Minibinder variants against a MoaD/ThiS family protein

An aspartate sits on a loop of the target, a MoaD/ThiS family protein from Actinomycetes, beside strands that carry a mix of charged and hydrophobic side chains. Variants of a 92-residue helical minibinder were compared at this site. All structures and binding outcomes here were computed, and none came from an assay.

Target sequence: MPIISISDETTTGPKTPAWAMEIFEETVRLDELIRRRIFQEVAESGTAADPQEKTSTALAAFTRNAFVVLVDDRQVTELDDEVHLSAGSRVTFLKLVPLVGG

Starting binder sequence: SNHFPSRVERDLLPHLAEAYRLANDMGTALYNDDPAGTEATGQEQIGAKKAFDAYAAANAGEEPRFPELFRQTRIHLSVVENIYSRARRKAQ

Co-folded model of the target and the binder:
Amino acid sequence: MPIISISDETTTGPKTPAWAMEIFEETVRLDELIRRRIFQEVAESGTAADPQEKTSTALAAFTRNAFVVLVDDRQVTELDDEVHLSAGSRVTFLKLVPLVGG
Amino acid sequence: SNHFPSRVERDLLPHLAEAYRLANDMGTALYNDDPAGTEATGQEQIGAKKAFDAYAAANAGEEPRFPELFRQTRIHLSVVENIYSRARRKAQ
């Protein structure tokens, strides 16, 4: 039931492969979904980063439209929106801030 | 066959490239706090969406062959549309 697909995408370059995340709730607030996405990233990366601090940064970035979140290809626009998730739900984190290359 | 993309794939890729460009331009306008850029990009997206929707309708039988390319084109155009719609509501 609770395996969702996380896709991290950009507007100007190749996207990375989707990865699976386990979510036991059928409904979760968007801010909590973002928090779990960040905590999973930090746990899997093995970095010394503080996941709470990265989450605060990500939530602020969301409010500035630095990235958008789509659930089953429908955009979720407010951090306090409740998101319905089912097995195989696709959650896309799409970065809108240009990646400066060089 | 992988060496030479189909005519449908070749014709689809410009729509995807346009969708990526519009999403990047919108992100740039938002990053720079540039409401004129937001307006220009939002207006440009309207035409791009019409062109892609017409293409997709004319080639509906091909969508199952290239589902990710069609999906990527749609979501990038829809993201620009949603951002533009929200920006207009706040300006009213």
């Amino acid at each position: 039931m609770p395996i969702i697909s996380i896709s991290d995408e950009t507007t100007t370059g190749p996207k990375t492969p989707a990865w699976a995340m386990e979510i036991f709730e059928e409904t979760v607030r968007l801010d909590e979904l973002i928090r779990r996405r960040i905590f999973q990233e930090v746990a899997e990366s093995g970095t010394a980063a503080d996941p709470q601090e990265k989450t605060s940064t990500a939530l602020a970035a969301f409010t500035r439209n630095a990235f958008v979140v789509l659930v089953d290809d429908r955009q979720v626009t407010e951090l306090d929106d409740e998101v319905h998730l089912s097995a195989g739900s696709r959650v896309t984190f799409l970065k809108l801030v240009p990646l400066v290359g060089g | 066959s992988n060496h030479f993309p189909s005519r449908v794939e070749r014709d689809l890729l410009p729509h995807l490239a346009e969708a990526y460009r519009l999403a990047n331009d919108m992100g740039t306008a938002l990053y720079n706090d540039d409401p004129a850029g937001t307006e220009a990009t939002g207006q440009e997206q309207i035409g791009a969406k019409k062109a892609f929707d017409a293409y997709a309708a004319a080639n509906a039988g091909e969508e199952p062959r290239f589902p990710e390319l069609f999906r990527q084109t749609r979501i990038h155009l829809s993201v620009v549309e949603n951002i533009y719609s929200r920006a207009r509501r706040k300006a009213q």

In the starting model, binder helix 3 lay against that aspartate, D73, and the neighbouring strands, while helix 1 met the target's loops at T11 and N65. Each candidate was made from the best design up to that point, called the reference, and compared with it.

Swapped into the starting design, I75M and H76Y impaired predicted binding. On helix 3, I75 had rested against target D73, and H76 against target T11 and L94. The candidate could not be placed reliably on the target. The longer or bulkier side chains may have fitted poorly, but neither mutation could be blamed alone, and both were dropped.

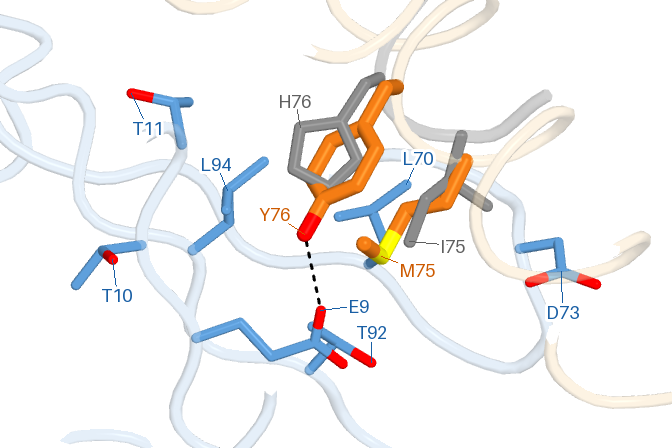
I75M and H76Y near target T11, L70, D73 and L94, with old side chains in gray, new ones in orange and target residues in blue. In every panel, a dashed line is a polar contact in that particular model; the text goes by what most predictions agree on, which may be fewer bonds.

With Y20M, the modelled interaction was essentially undisturbed. The helix 1 tyrosine had leaned on target T11, and methionine reached both T11 and T12. Binder N24 gained a hydrogen bond to target T11, while binder H76 lost its contact with that threonine. These shifts may have offset each other, and the reference stayed as it was.

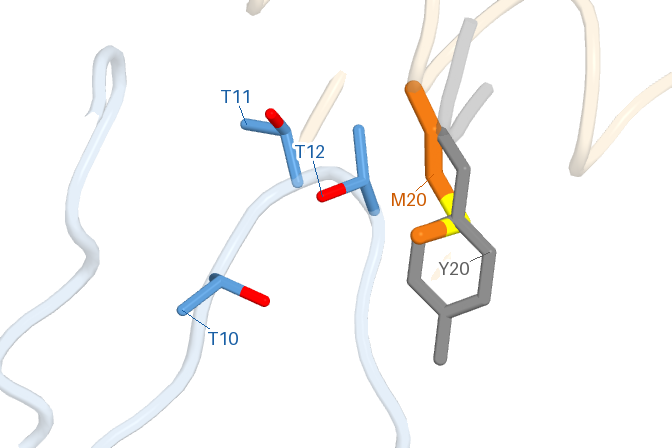
Y20M beside target T10, T11 and T12.

Our model estimated that E68Q with I75L diminished binding. On helix 3, E68 had formed a salt bridge with target K15, and I75 had lain against target D73. Glutamine removes the charge and leucine moves the side chain's branch point, but no dependable complex emerged to show which mattered. Neither mutation was kept.

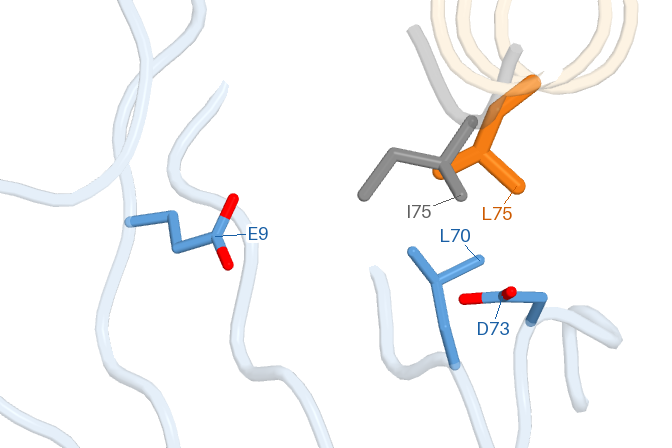
I75L with target E9, L70 and D73.

For R71H, the direction of predicted binding was downward. This helix 3 arginine had made salt bridges with target E9 and D73 and a hydrogen bond to T92, despite lying near the target's positive K15 and R90. Histidine is shorter and mostly neutral, so it probably could not span the acidic groups. The candidate's position on the target was uncertain, and R71 stayed.

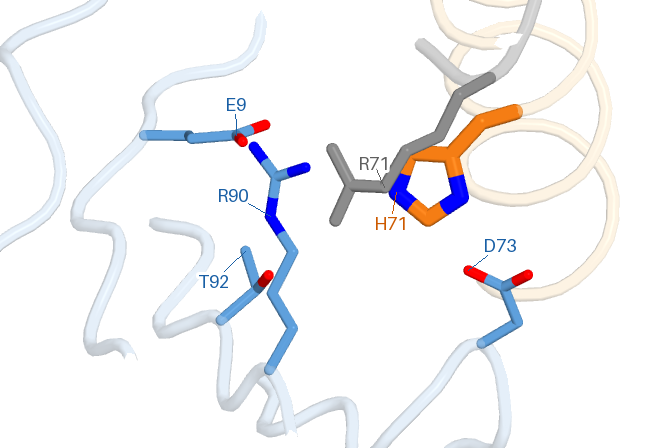
R71H among target E9, D73, R90 and T92.

Computed affinity after A23V and E68K stood below that of the reference. A23 on helix 1 had sat against target T11, and E68 on helix 3 had paired with target K15. Valine adds bulk and lysine reverses the charge, so either could have interfered. Without a trustworthy structure the cause remained open, and the pair was set aside.

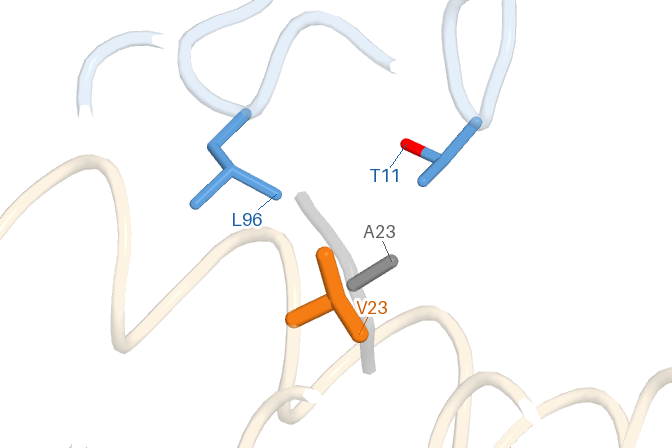
A23V near target T11 and L96.

Introduced into the reference, R86E greatly boosted predicted binding. Toward the end of helix 3, the arginine had formed a salt bridge with target E78, touched target T77 and hydrogen-bonded to its backbone. Glutamate made no lasting contact. Elsewhere, binder Y20 spread onto target T12 and G13, while target K15 no longer paired with binder E68 or lay close to binder R71. The local contacts did not explain so large a gain, though the binder may have settled differently as a whole. This candidate became the reference.

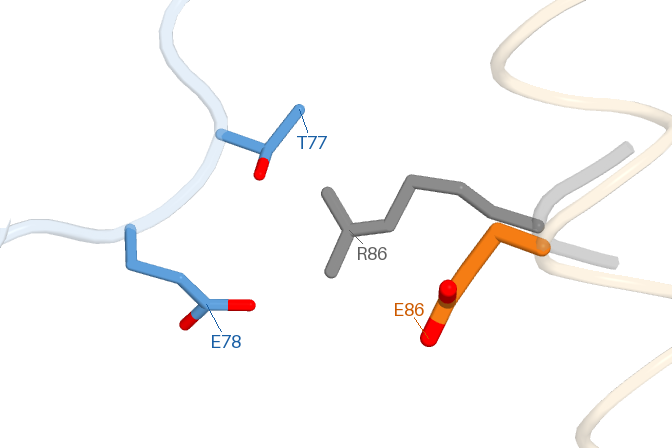
R86E beside target T77 and E78.

Due to R71P, the modelled interaction was severely undermined. The arginine's links to target E9, D73 and T92 disappeared, and proline held no stable contact in their place. Binder Y20 also came away from target T12 and G13. Proline has no charge and lacks a backbone amide hydrogen, so it may have distorted helix 3 as well. It was not retained.

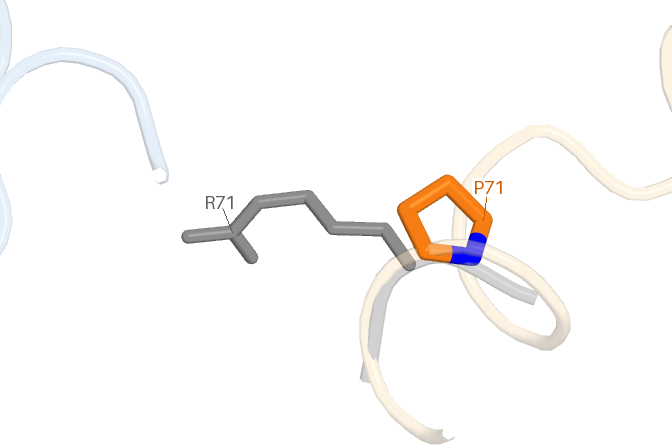
R71P, with the old binder laid onto the new pose and no target residue near enough to draw.

The model estimated that R71K diminished binding. Lysine preserved the salt bridge with target D73 and remained near the like charge of target R90, but it lost the links to target E9 and T92. Binder Y20 also left the target's T11 to G13 stretch. Positive charge alone seemed insufficient, probably because arginine's broad guanidinium group can engage several partners at once. The reference kept its arginine.

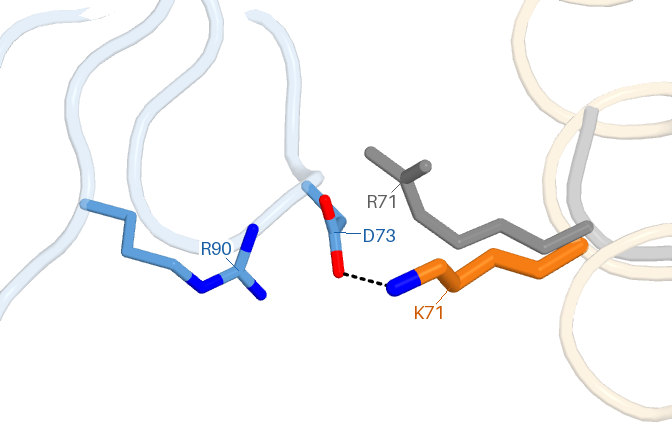
R71K near target D73 and R90, with the old binder laid onto the new pose.

For Y20R with I83L, predicted binding moved upward. On helix 1, R20 touched only target T11, where tyrosine had also covered T12 and G13. On helix 3, I83 had grazed target L96, and leucine lightly met N65, V68 and Q75 too. Binder N24 gained a hydrogen bond to the backbone of target L96, and binder Y31 settled against target R64 with a backbone hydrogen bond. Binder A23 eased off target T11, and binder E68 lost both an unfavorable approach to target E9 and a salt bridge with target R90. The gain could not be assigned to either mutation, and both were carried forward.

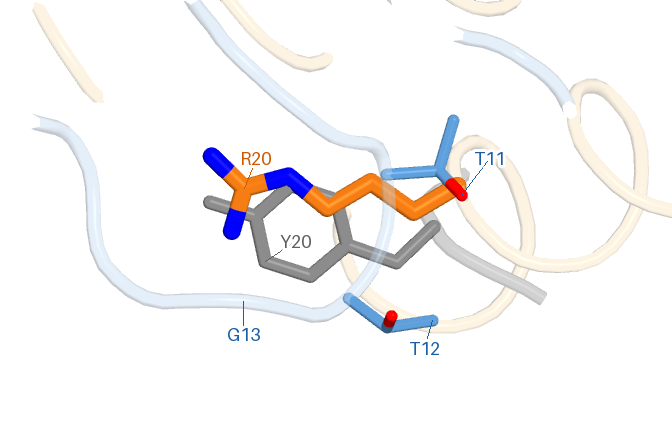
Y20R alongside target T11, T12 and G13.

Expected affinity after A60E and E86R stood about level with that of the reference. Position 60 on helix 2 had no persistent contact with the target in either form. Restoring R86 replaced a like-charge approach to target E78 with a salt bridge, yet the pair brought no benefit. Nor did it undo the earlier gain, which suggested that the effect of position 86 depended on the rest of the binder. The reference was unchanged.

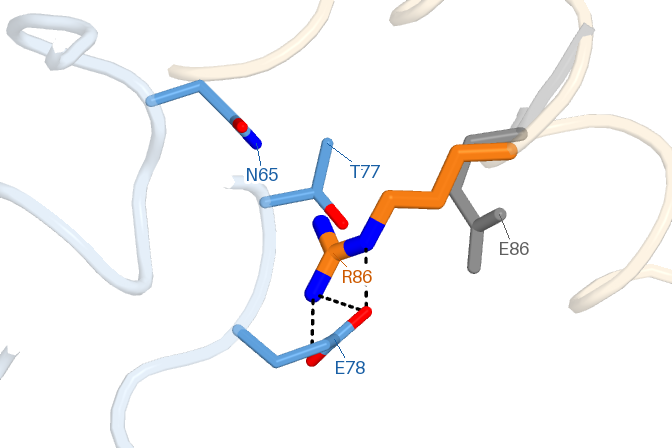
E86R with target N65, T77 and E78.

Placed in the reference, L83M impaired predicted binding. Leucine had only brushed target N65, V68, Q75 and L96, whereas methionine pressed more fully against N65, V68 and L96. The added contact did not account for the decline, though a longer, more flexible side chain may have been costly to accommodate at this point on helix 3. L83 stayed.

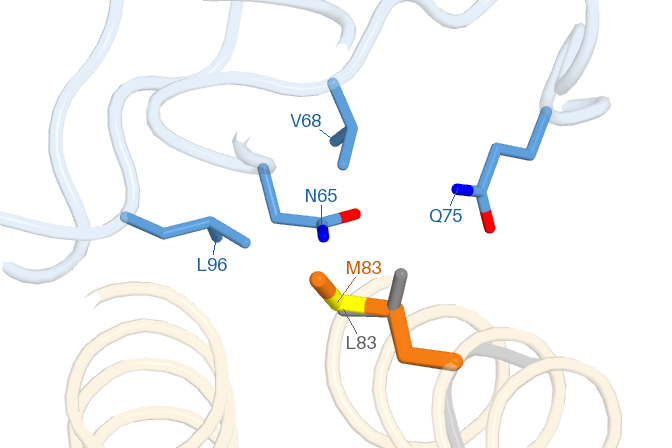
L83M among target N65, V68, Q75 and L96.

With T28E and Y31E, both on helix 1, the computed interaction was largely undisturbed. E28 lay more closely against target V97 than threonine had. E31 merely grazed V97, giving up the backbone hydrogen bond to target R64 and the tyrosine's packing against target R64, A66 and L99. Binder R71 gained contact with target R90. Gains and losses may have balanced, and neither mutation was adopted.

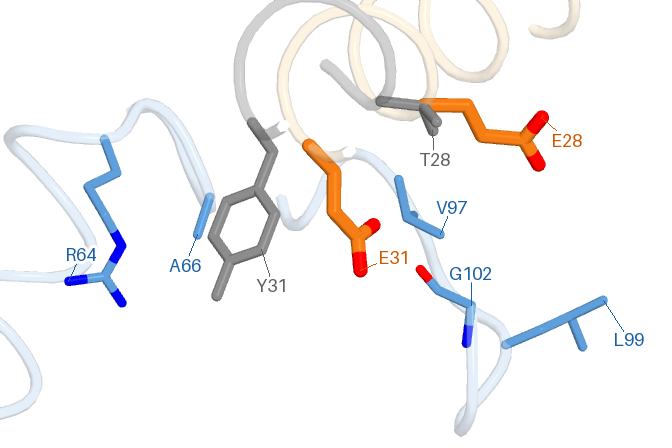
T28E and Y31E near target R64, A66, V97 and L99.

Our model estimated that A23Q with R71L sharply diminished binding. A23 on helix 1 had lightly touched target T11 and L96, and R71 on helix 3 had held its salt bridge with target D73. No reliable bound arrangement was found. Leucine's inability to pair with aspartate fitted the other results at position 71, although the larger side chain at 23 could have contributed. Both mutations were discarded.

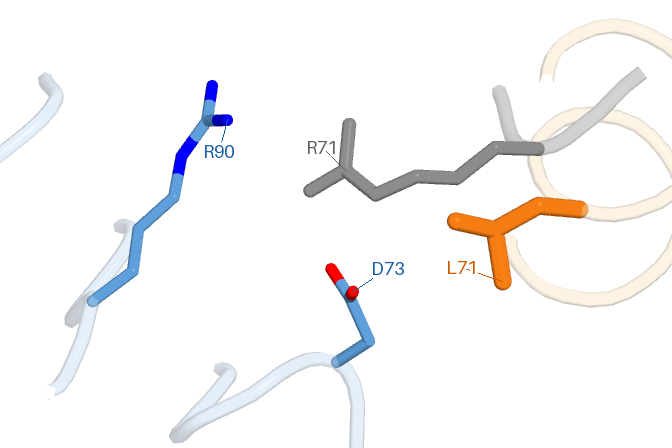
R71L beside target D73 and R90.

For R20S with N24A, the direction of predicted binding was upward. Serine stayed against target T11 and added a hydrogen bond to its backbone. Alanine gave up the asparagine's hydrogen bond to the backbone of target L96 and only skimmed T11 and L96. On helix 3, binder E68 regained its salt bridge with target R90, while binder R71 paired again with target E9 and rested against R90. Smaller side chains on helix 1 may have let both helices sit more comfortably, though the mutations were not tested separately. The pair entered the reference.

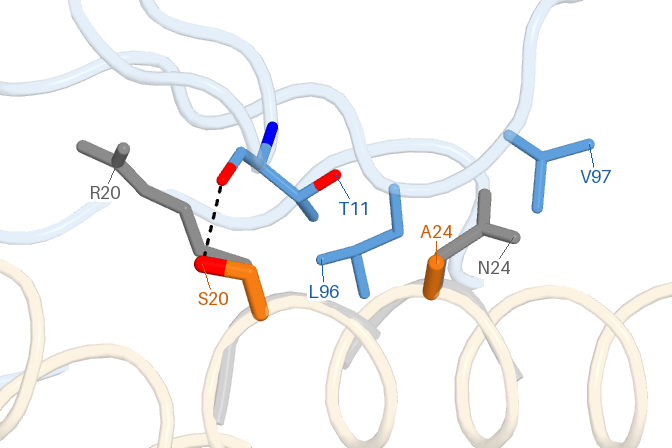
R20S and N24A facing target T11, L96 and V97.

Modelled affinity after S78Q stood roughly level with that of the reference. The helix 3 serine had made no consistent contact, while the longer glutamine hydrogen-bonded to the backbone at target D73 and Q75. Such bonds can largely replace ones already made with water, which may be why they added little. S78 was retained.

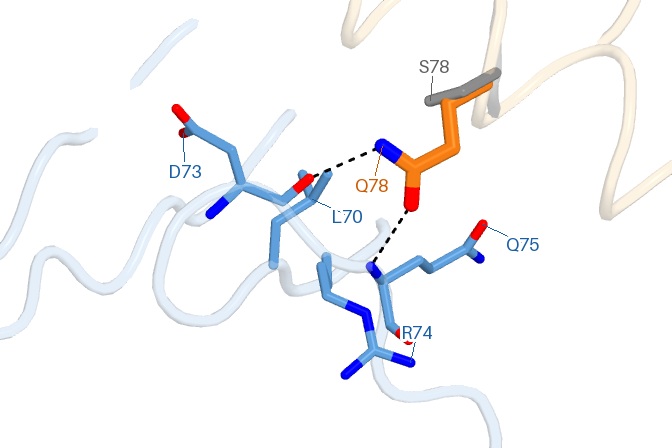
S78Q near target L70, D73, R74 and Q75.

Swapped into the reference, A23I and E86K strongly impaired predicted binding. Isoleucine pressed against target T11 and L96, which alanine had scarcely reached. K86 replaced the like-charge approach to target E78 with a salt bridge and bonded to the backbone of target T77. Meanwhile, the hydrogen bonds from binder S20 to target T11 and from binder Y31 to target R64 were lost, as was the salt bridge from binder E68 to target R90. Bulk at 23 may have displaced helix 1, but a cost from K86 could not be excluded. Neither mutation was kept.

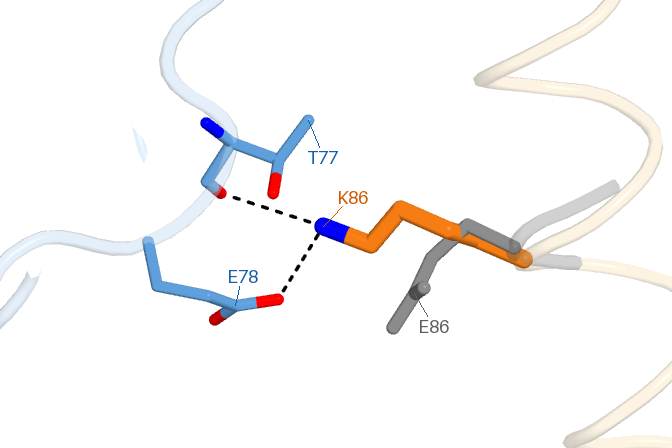
E86K beside target T77 and E78.

Due to R71M, the computed interaction was undermined. Methionine only brushed target D73, losing the arginine's salt bridges with target E9 and D73 and its hydrogen bond to T92. Binder E68 also parted from target R90, and binder H76 from target L94. A long side chain without the charged tip apparently could not hold this part of helix 3 in place, and R71 remained.

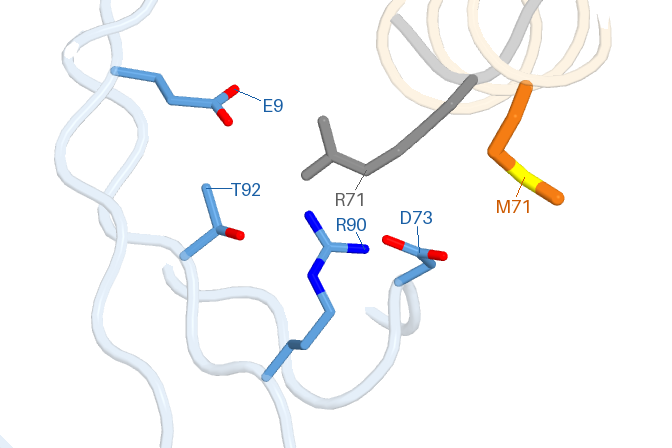
R71M among target E9, D73, R90 and T92.

With T28R and Y31F, the predicted interaction was much the same. On helix 1, R28 grazed target V97 just as threonine had. F31 kept contact with target R64 and L99 and exchanged A66 for V97, while the backbone hydrogen bond to R64 disappeared. The tyrosine hydroxyl seemed dispensable in this pairing, but the candidate did not replace the reference.

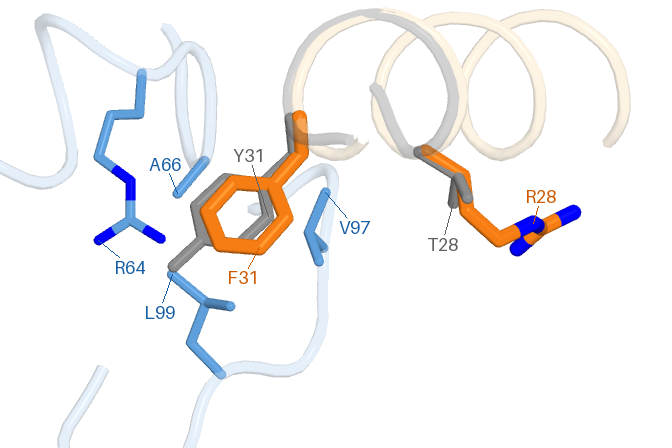
T28R and Y31F near target R64, A66, V97 and L99.

The best design overall was the candidate that introduced R20S and N24A. It differed from the start by Y20S, N24A, I83L and R86E, was predicted to bind far better, and had a confidently modelled interface.

Final binder sequence: SNHFPSRVERDLLPHLAEASRLAADMGTALYNDDPAGTEATGQEQIGAKKAFDAYAAANAGEEPRFPELFRQTRIHLSVVENLYSEARRKAQ

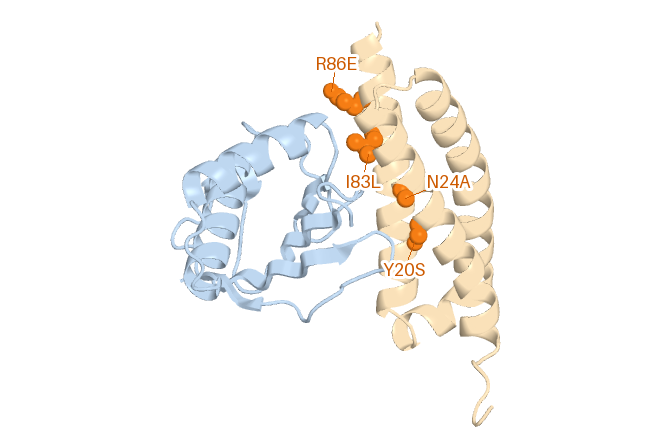
The whole final complex, with the target in pale blue, the binder in pale orange and side chains that differ from the start as orange spheres.

Above all, the predictions favored arginine at binder position 71, where it could bridge target E9 and D73 and hydrogen-bond to T92. Every candidate that replaced it fared worse, even with lysine. Around it on helix 3, E68 paired with target R90, I75 covered target L70 and D73, and H76 met target T11 and L94. An acid at 68 and the existing shapes at 75 and 76 looked worth preserving, though they were changed only in paired mutations. Binder V79 supplied hydrophobic contact with target V68 and L96, and binder N82 a hydrogen bond to target Q75, but neither was varied.

Along helix 1, the predictions favored the small pair S20 and A24 facing target T11 and L96, with alanine retained at 23. Binder L30 and Y31 lay against the target around R64 and N65, and positions 28 and 31 tolerated the paired changes tried. On helix 3, leucine was preferred to methionine at 83, and glutamate at 86 gave a large predicted gain in one background despite lying near target E78. The changes to avoid were any replacement of R71, methionine at 83 and, less certainly, larger side chains at 23. Extra hydrogen bonds from position 78 or a salt bridge from 86 were no assurance of better predicted binding.